Editing a minibinder against an SMI1 / KNR4 family protein

The target is an SMI1 / KNR4 family (SUKH-1) protein from Pedobacter.

Target sequence: MHIQSAIEELKERAKTGALRLHSGASETSLKEVERIYSKTLPEDFKMLYRFSDGFDTDEDIFNMIRIEEIIENKMKYNNQLYIAEYMTYCDSWELDISIQNPNDYQITNLTRLNTTITLTRSLAEFIHRFLQGGVFDAAGLYDWHEETMRG

Starting binder: STFEKKKEFLREFIADMLAAGVHGDYTAEEIQEEFDEAMADADATGDFDAVFEFLEMHKDNIFEYRALLAQ

Folding the sequences together gives this model.
Amino acid sequence: MHIQSAIEELKERAKTGALRLHSGASETSLKEVERIYSKTLPEDFKMLYRFSDGFDTDEDIFNMIRIEEIIENKMKYNNQLYIAEYMTYCDSWELDISIQNPNDYQITNLTRLNTTITLTRSLAEFIHRFLQGGVFDAAGLYDWHEETMRG
Amino acid sequence: STFEKKKEFLREFIADMLAAGVHGDYTAEEIQEEFDEAMADADATGDFDAVFEFLEMHKDNIFEYRALLAQ
Repeated sequence: MHIQSAIEELKERAKTGALRLHSGASETSLKEVERIYSKTLPEDFKMLYRFSDGFDTDEDIFNMIRIEEIIENKMKYNNQLYIAEYMTYCDSWELDISIQNPNDYQITNLTRLNTTITLTRSLAEFIHRFLQGGVFDAAGLYDWHEETMRG
Repeated sequence: STFEKKKEFLREFIADMLAAGVHGDYTAEEIQEEFDEAMADADATGDFDAVFEFLEMHKDNIFEYRALLAQ
């Protein structure tokens, strides 16, 4: 799935009021993330964040994280590159960028049992699956975690 | 139900955080009491507004605990 398809899904969902988009992030702020985390951001990540600096949802307090907060997470807490969080970081999803090729990345989740699962290599797929069932609803992210662990 | 699953998720997370000794400037007992009050409000109202306020108040502790998990 191409990131532009996920952007179109976000536009449609935002019309319903279930999801709130933001003004796009500046190129300066994206470069600052790259400098602080010592990583080159994937092109699809930059395309998404130029469109919208993360997004908020009201239903489950799931958020794609704003760039300013991504920077704060590193500067204040020395955290990994979290790109999404749930219930005030009771859970979170990391962008794990390949050193060799920044467009080779994984979206991962560290479980309560200290086990890392890889959900996808596609930010567009991650957004699409969240839009299917949120976090806890049928076909949502936690159903996807279960599918991934089974096989 | 989804509401009951969310309550269990929150109970397990807070219990694990406190068992790990993460409570910042509060005692574990103070955090447990505040959490129990917020969860009672969720039971009475059917929404998590009080729980979300509690989580925001303790965000630094939540981040400290997540950093421990990542080690």

All structures and outcomes here come from computational prediction, so real binding may differ.

Step 1. With F to T at position 52, the complex is predicted to form about as readily as with the starting design, which remains the incumbent. In binder helix 3, F52 rests against target I61, while the smaller threonine only grazes I61 and T88. Binder R66 also shifts, trading contacts with target Y89, D91 and S92 for a hydrogen bond to the L110 backbone. The ring at 52 appears dispensable.

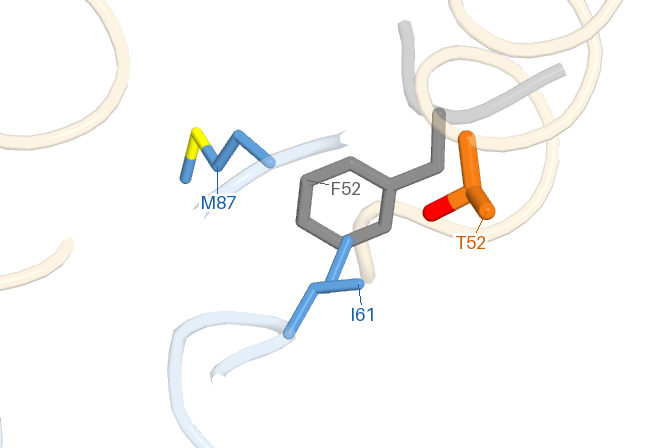
F to T at position 52 near target I61 and M87, with the old side chain gray, the new one orange and target residues blue. Here and below, any dashes link polar atoms that lie close in one sampled model; the text follows the consensus of the predictions, so the two can differ.

Step 2. Changing Q to F at position 71 should make binding weaker, and the edit is dropped. This residue sits in the loop at the binder's C-terminus, and neither side chain makes lasting contact with the target. The contacts do not explain the loss.

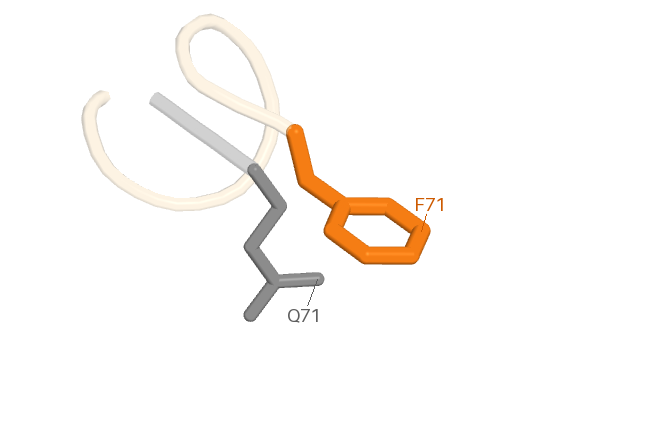
Q to F at position 71, with no target residue close enough to draw.

Step 3. T to Y at position 2 is predicted to reduce affinity, so the incumbent stays. At the start of binder helix 1, T2 brushes target F136 and D137. Tyrosine lies against F136 and hydrogen bonds to target D60, but binder K6 loses its salt bridge to that aspartate. The new contacts may not repay the loss of the charge pair.

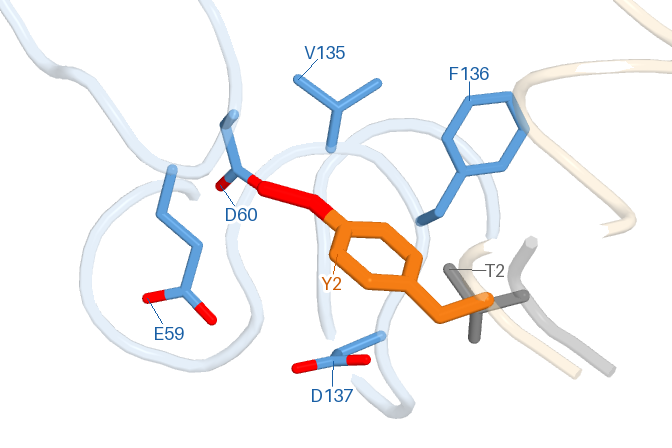
T to Y at position 2, with target E59, D60, V135, F136 and D137.

Step 4. In the modelled complex, the variant with K to R at position 5 and A to M at position 70 binds about as favorably as the incumbent, and neither edit is kept. Arginine retains the lysine's contact with target F136 and adds a hydrogen bond to its backbone. At the end of helix 3, where alanine only skims target L110, methionine reaches both Q80 and L110, and binder L69 also settles against L110. Extra contact at these edges brings no evident gain.

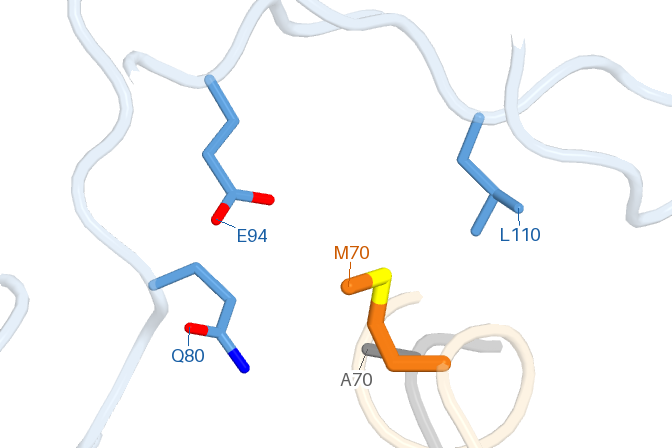
A to M at position 70, with target Q80, E94 and L110.

Step 5. With F to I at position 52 and I to D at position 62, the complex is expected to form less readily, and both edits are discarded. I52 keeps target I61 and adds M87, while binder F48 gains contact with I61. In helix 3, I62 lies across target T88, Y89 and C90, which aspartate scarcely reaches. A short, charged side chain probably suits this largely nonpolar patch poorly, though the pairing leaves its share uncertain.

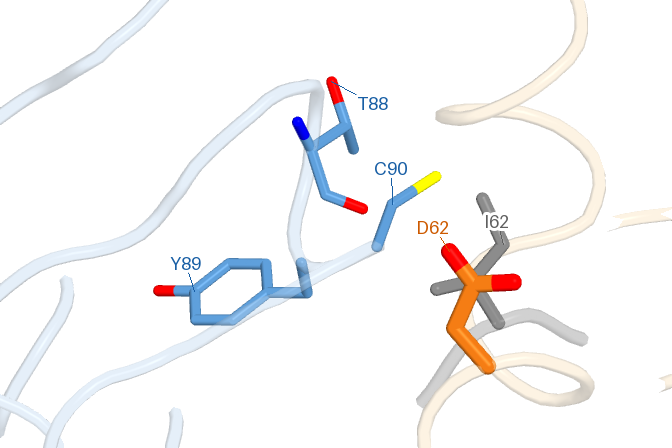
I to D at position 62, with target T88, Y89 and C90.

Step 6. Changing L to W at position 55 should make binding much weaker, so leucine stays. Both side chains sit against target M87, T88 and C90, and tryptophan even adds a hydrogen bond to the M87 backbone. However, binder K6 and F9 lose M87, and binder K59 loses its salt bridge to target E69. The likely reading is that this helix 3 site fits leucine closely, and a bulky ring displaces its neighbors.

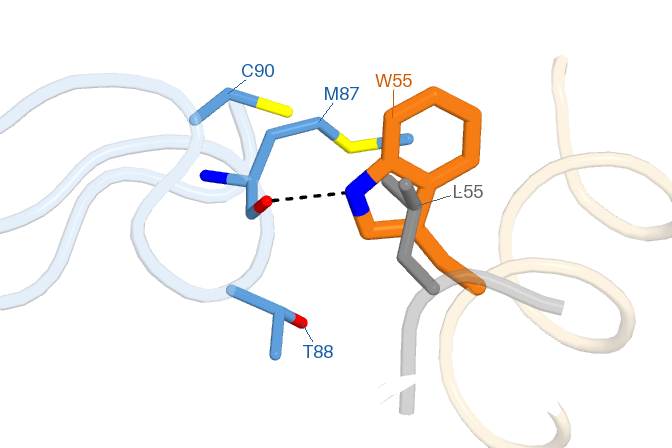
L to W at position 55, with target M87, T88 and C90.

Step 7. F to M at position 52, together with E to Q at position 56, is predicted to enhance affinity, and this variant becomes the incumbent. Methionine keeps target I61 and also reaches M87, while binder F48 comes against I61. Glutamine preserves the glutamate's hydrogen bond to target T88 without the charge. A flexible nonpolar chain may fit well here, and losing a negative charge may help near an acidic target surface. Isoleucine made the same contacts at 52 in step 5, however, and neither edit can be credited alone.

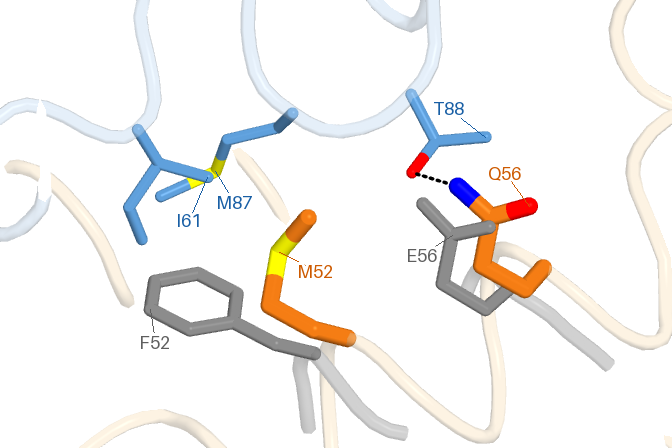
F to M at position 52 and E to Q at position 56, with target I61, M87 and T88.

Step 8. In the modelled complex, the variant with F to Y at position 13 and I to Y at position 62 binds far less favorably than the incumbent and is set aside. Y13 touches target C90 as F13 does. Y62 keeps C90 but exchanges target Y89 for T88. Meanwhile, binder M52 loses target M87, and Q56 loses its hydrogen bond to T88. Added bulk and polarity around C90 may unseat helix 3, with either tyrosine a possible cause.

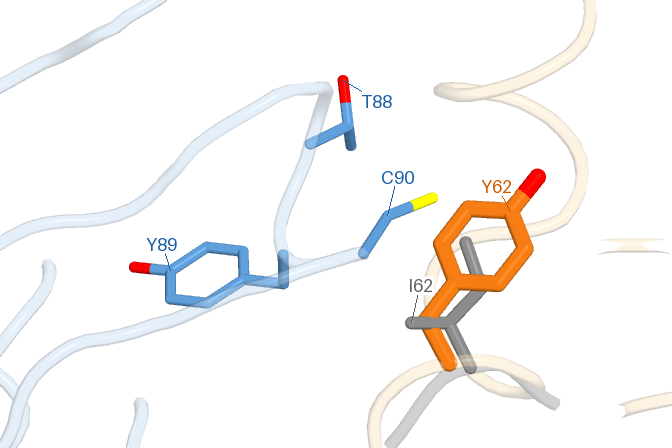
I to Y at position 62, with target T88, Y89 and C90.

Step 9. With I to L at position 62 and R to E at position 66, the complex is predicted to form far less readily, and the incumbent holds. Leucine touches target T88 in place of Y89 and C90. Binder R66 lies along target Y89 and D91, forms a salt bridge with D91 and hydrogen bonds to S92. Glutamate keeps the S92 bond and touches Y82, but gives up the rest. Reversing the charge near D91 is plausibly costly, as is the lost packing at 62.

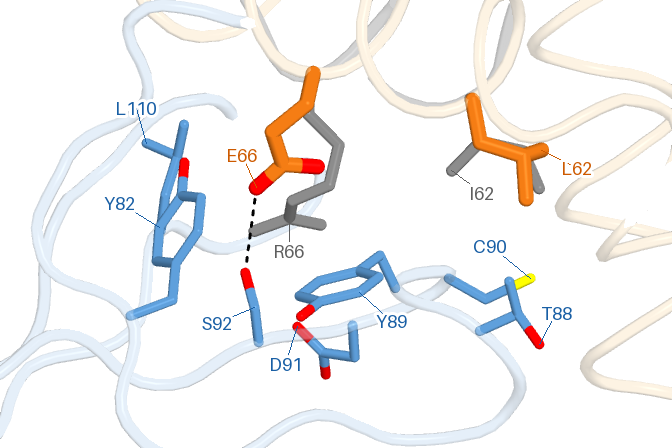
R to E at position 66 and I to L at position 62, with target Y82, T88, Y89, C90, D91, S92 and L110.

Step 10. Changing K to Y at position 59 and L to F at position 69 should make binding weaker, so neither is kept. Tyrosine retains the lysine's contacts with target T88 and Y89, but replaces its salt bridge to E69 with a hydrogen bond to N73. Binder F69 meets target L110 more fully than leucine does, and R66 gains a hydrogen bond to the Y89 backbone. These contacts do not reveal which edit causes the decline.

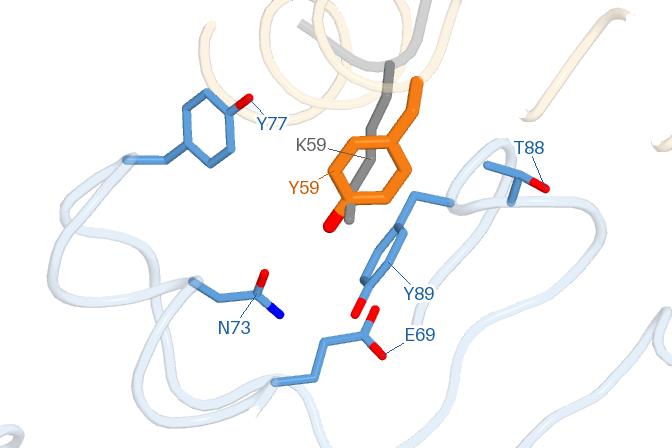
K to Y at position 59, with target E69, N73, Y77, T88 and Y89.

Step 11. D to Y at position 60, together with I to L at position 62, is predicted to reduce affinity sharply, and both are dropped. Binder D60 touches and hydrogen bonds to target Y77, whereas tyrosine only brushes T88. L62 now meets target C90, D91 and R112, with a backbone hydrogen bond to Y89. Binder N61 and R66 gain contacts, but L55 loses target M87 and T88, and E12 loses its salt bridge to R112. Helix 3 seems to have shifted at the expense of its central packing.

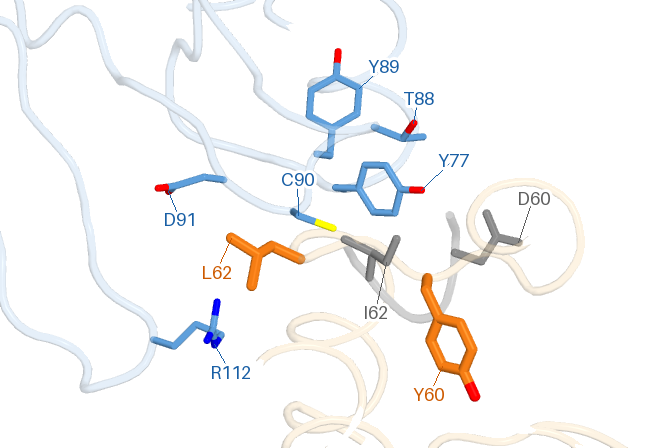
I to L at position 62 and D to Y at position 60, with target Y77, T88, Y89, C90, D91 and R112.

Step 12. In the modelled complex, the variant with K to Y at position 6 and F to I at position 13 binds far less favorably, leaving the incumbent in place. Y6 keeps target M87 and F136 and adds Y86, but loses the lysine's hydrogen bond to the E59 backbone. I13 keeps target C90 and adds R112. Helix 1 may need the lysine's charge or the phenylalanine's shape, though the contacts hardly account for so large a drop.

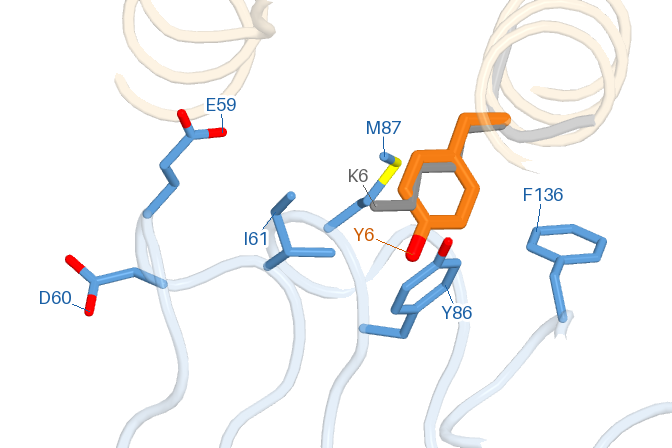
K to Y at position 6, with target E59, D60, I61, Y86, M87 and F136.

Step 13. With L to Y at position 10, the complex is expected to form far less readily, so L10 stays. Either side chain touches target M87 from helix 1, but with tyrosine present, binder K6 loses its own contact there. As in step 6, a larger ring seems to crowd the residues around M87. The hydroxyl may also be poorly accommodated.

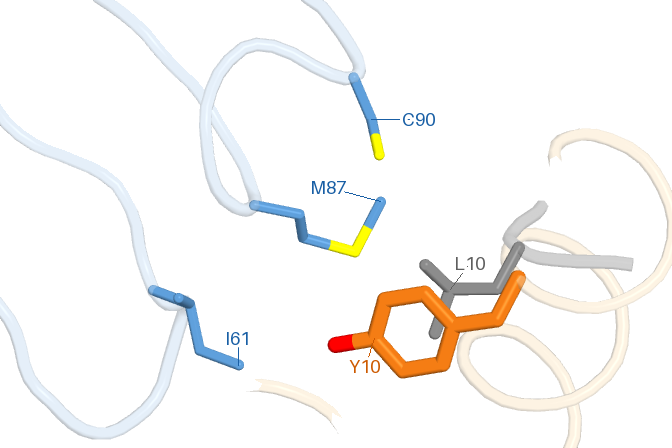
L to Y at position 10, with target I61, M87 and C90.

Step 14. Changing L to I at position 55 and R to M at position 66 should make binding much weaker, and the pair is discarded. Isoleucine keeps target M87, T88 and C90. Methionine cannot reproduce the arginine's bonds to target D91 and S92, and only skims the surface. Binder F48 also loses target I61, and K59 loses E69 and Y89. The missing polar anchor is a likely cause, but branching near the backbone at 55 could also disturb the helix.

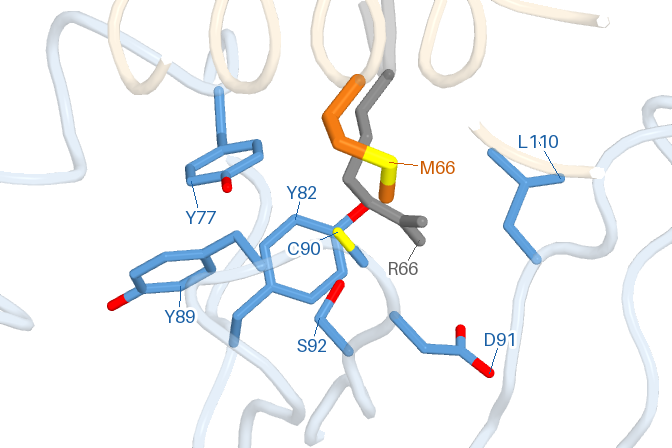
R to M at position 66, with target Y77, Y82, Y89, C90, D91, S92 and L110.

Step 15. K to I at position 59 is predicted to leave affinity about the same, and the incumbent is retained. Isoleucine keeps target T88 but gives up Y89 and the salt bridge to E69, while binder Q56 loses its hydrogen bond to T88. The salt bridge therefore seems to contribute little overall, perhaps because water competes for the charged groups.

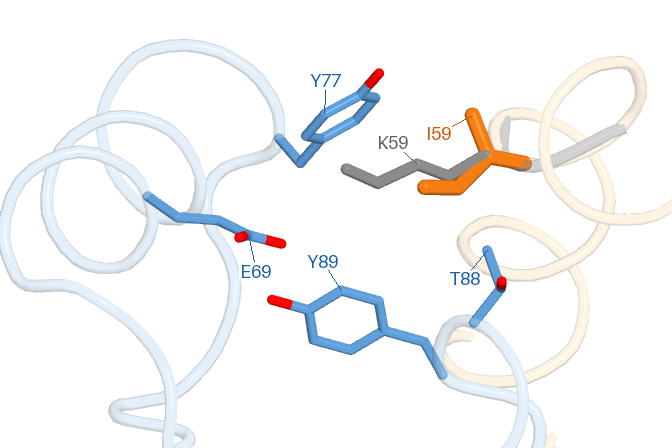
K to I at position 59, with target E69, Y77, T88 and Y89.

Step 16. In the modelled complex, the variant with F to Q at position 63 binds more favorably and becomes the incumbent. In helix 3, F63 rests against target Y77, N79 and Y89. Glutamine keeps both tyrosine contacts and hydrogen bonds to N73 and N79, with its backbone also bonding to N79. Binder K59 gains a salt bridge to target E72, F9 reaches D91, and R66 reaches Y82. An amide probably suits this mixed site because it can lie against rings while pairing with asparagines.

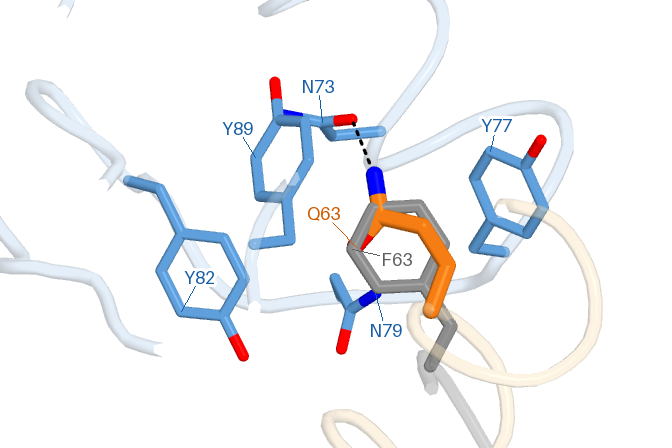
F to Q at position 63, with target N73, Y77, N79, Y82 and Y89.

Step 17. With K to Y at position 59 and A to I at position 67, the complex is predicted to form about as readily, and neither edit is adopted. Tyrosine trades salt bridges with target E69 and E72 for a hydrogen bond to E69, keeps T88 and Y89, and adds Y77. I67 touches target Y77 and N79, replacing alanine's backbone bond to N79. Binder D60 loses its salt bridge to target K76, I62 loses C90, and Q63 loses Y89. Gains and losses appear to balance.

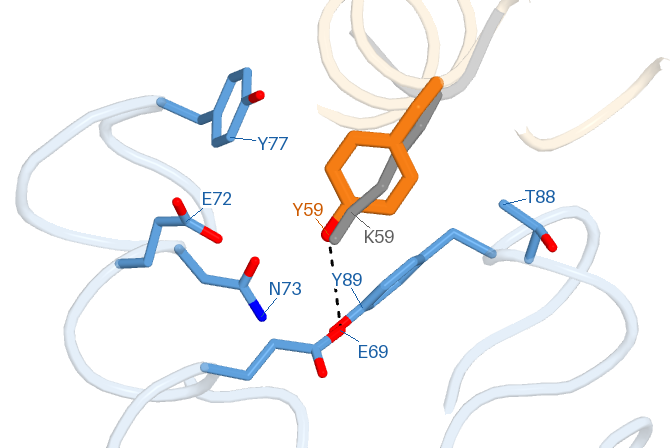
K to Y at position 59, with target E69, E72, N73, Y77, T88 and Y89.

Step 18. Changing L to V at position 55 and K to E at position 59 should make binding much weaker, so both are dropped. Valine keeps target T88 but loses M87 and C90, although binder F48 now reaches M87. Glutamate keeps T88 and Y89, but loses the salt bridges and puts a negative charge beside target E69. Binder D60, Q63 and R66 also lose contacts. Underfilling and repulsion may both contribute.

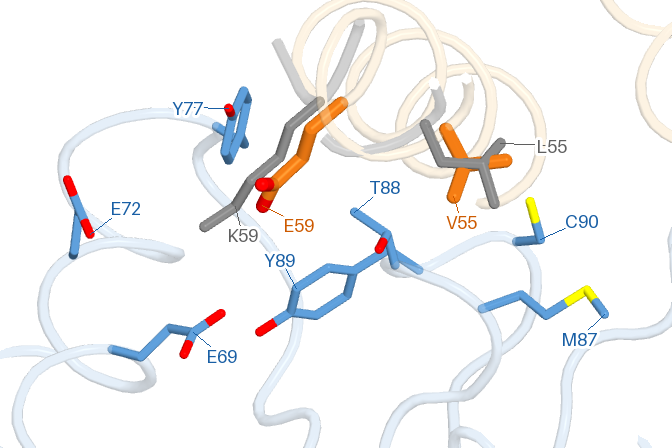
K to E at position 59 and L to V at position 55, with target E69, E72, Y77, M87, T88, Y89 and C90.

The best design carries F to M at position 52, E to Q at position 56 and F to Q at position 63. It is predicted to bind far better than the starting design, with a confidently modelled interface.

Final binder: STFEKKKEFLREFIADMLAAGVHGDYTAEEIQEEFDEAMADADATGDFDAVMEFLQMHKDNIQEYRALLAQ

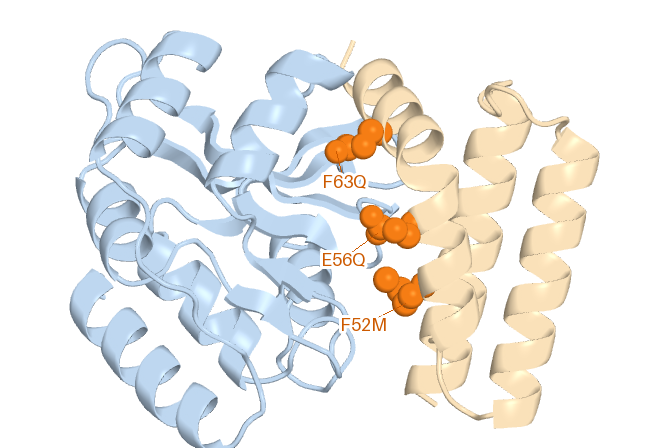
The final complex, with the target pale blue, the binder pale orange and the side chains that differ from the start as orange spheres.

The predictions favor closely fitted nonpolar side chains around the target loop from M87 to C90. Binder F9, L10, F13, L55 and I62 supply this core, with F9 extending to target Y86, F136 and Y142. Leucine is favored at 10 and 55, where larger rings are costly even alone. Every replacement at 13 or 62 also fares worse, though always alongside another edit. Methionine at 52, covering target I61 and M87, is favored in combination with glutamine at 56.

Around that core, the predictions favor matched polar groups. The clearest case is glutamine at 63, facing target N73 and N79. Paired edits also support keeping arginine at 66 for target D91 and S92, aspartate at 60 for K76 and Y77, and lysine at 6 beside M87 and F136. Binder E12 pairs with target R112 but is untested, and position 59 tolerates neutral replacements. The models argue against crowding target M87, placing acidic side chains near target E69 or D91, and enlarging residues at the binder's ends merely to add contact.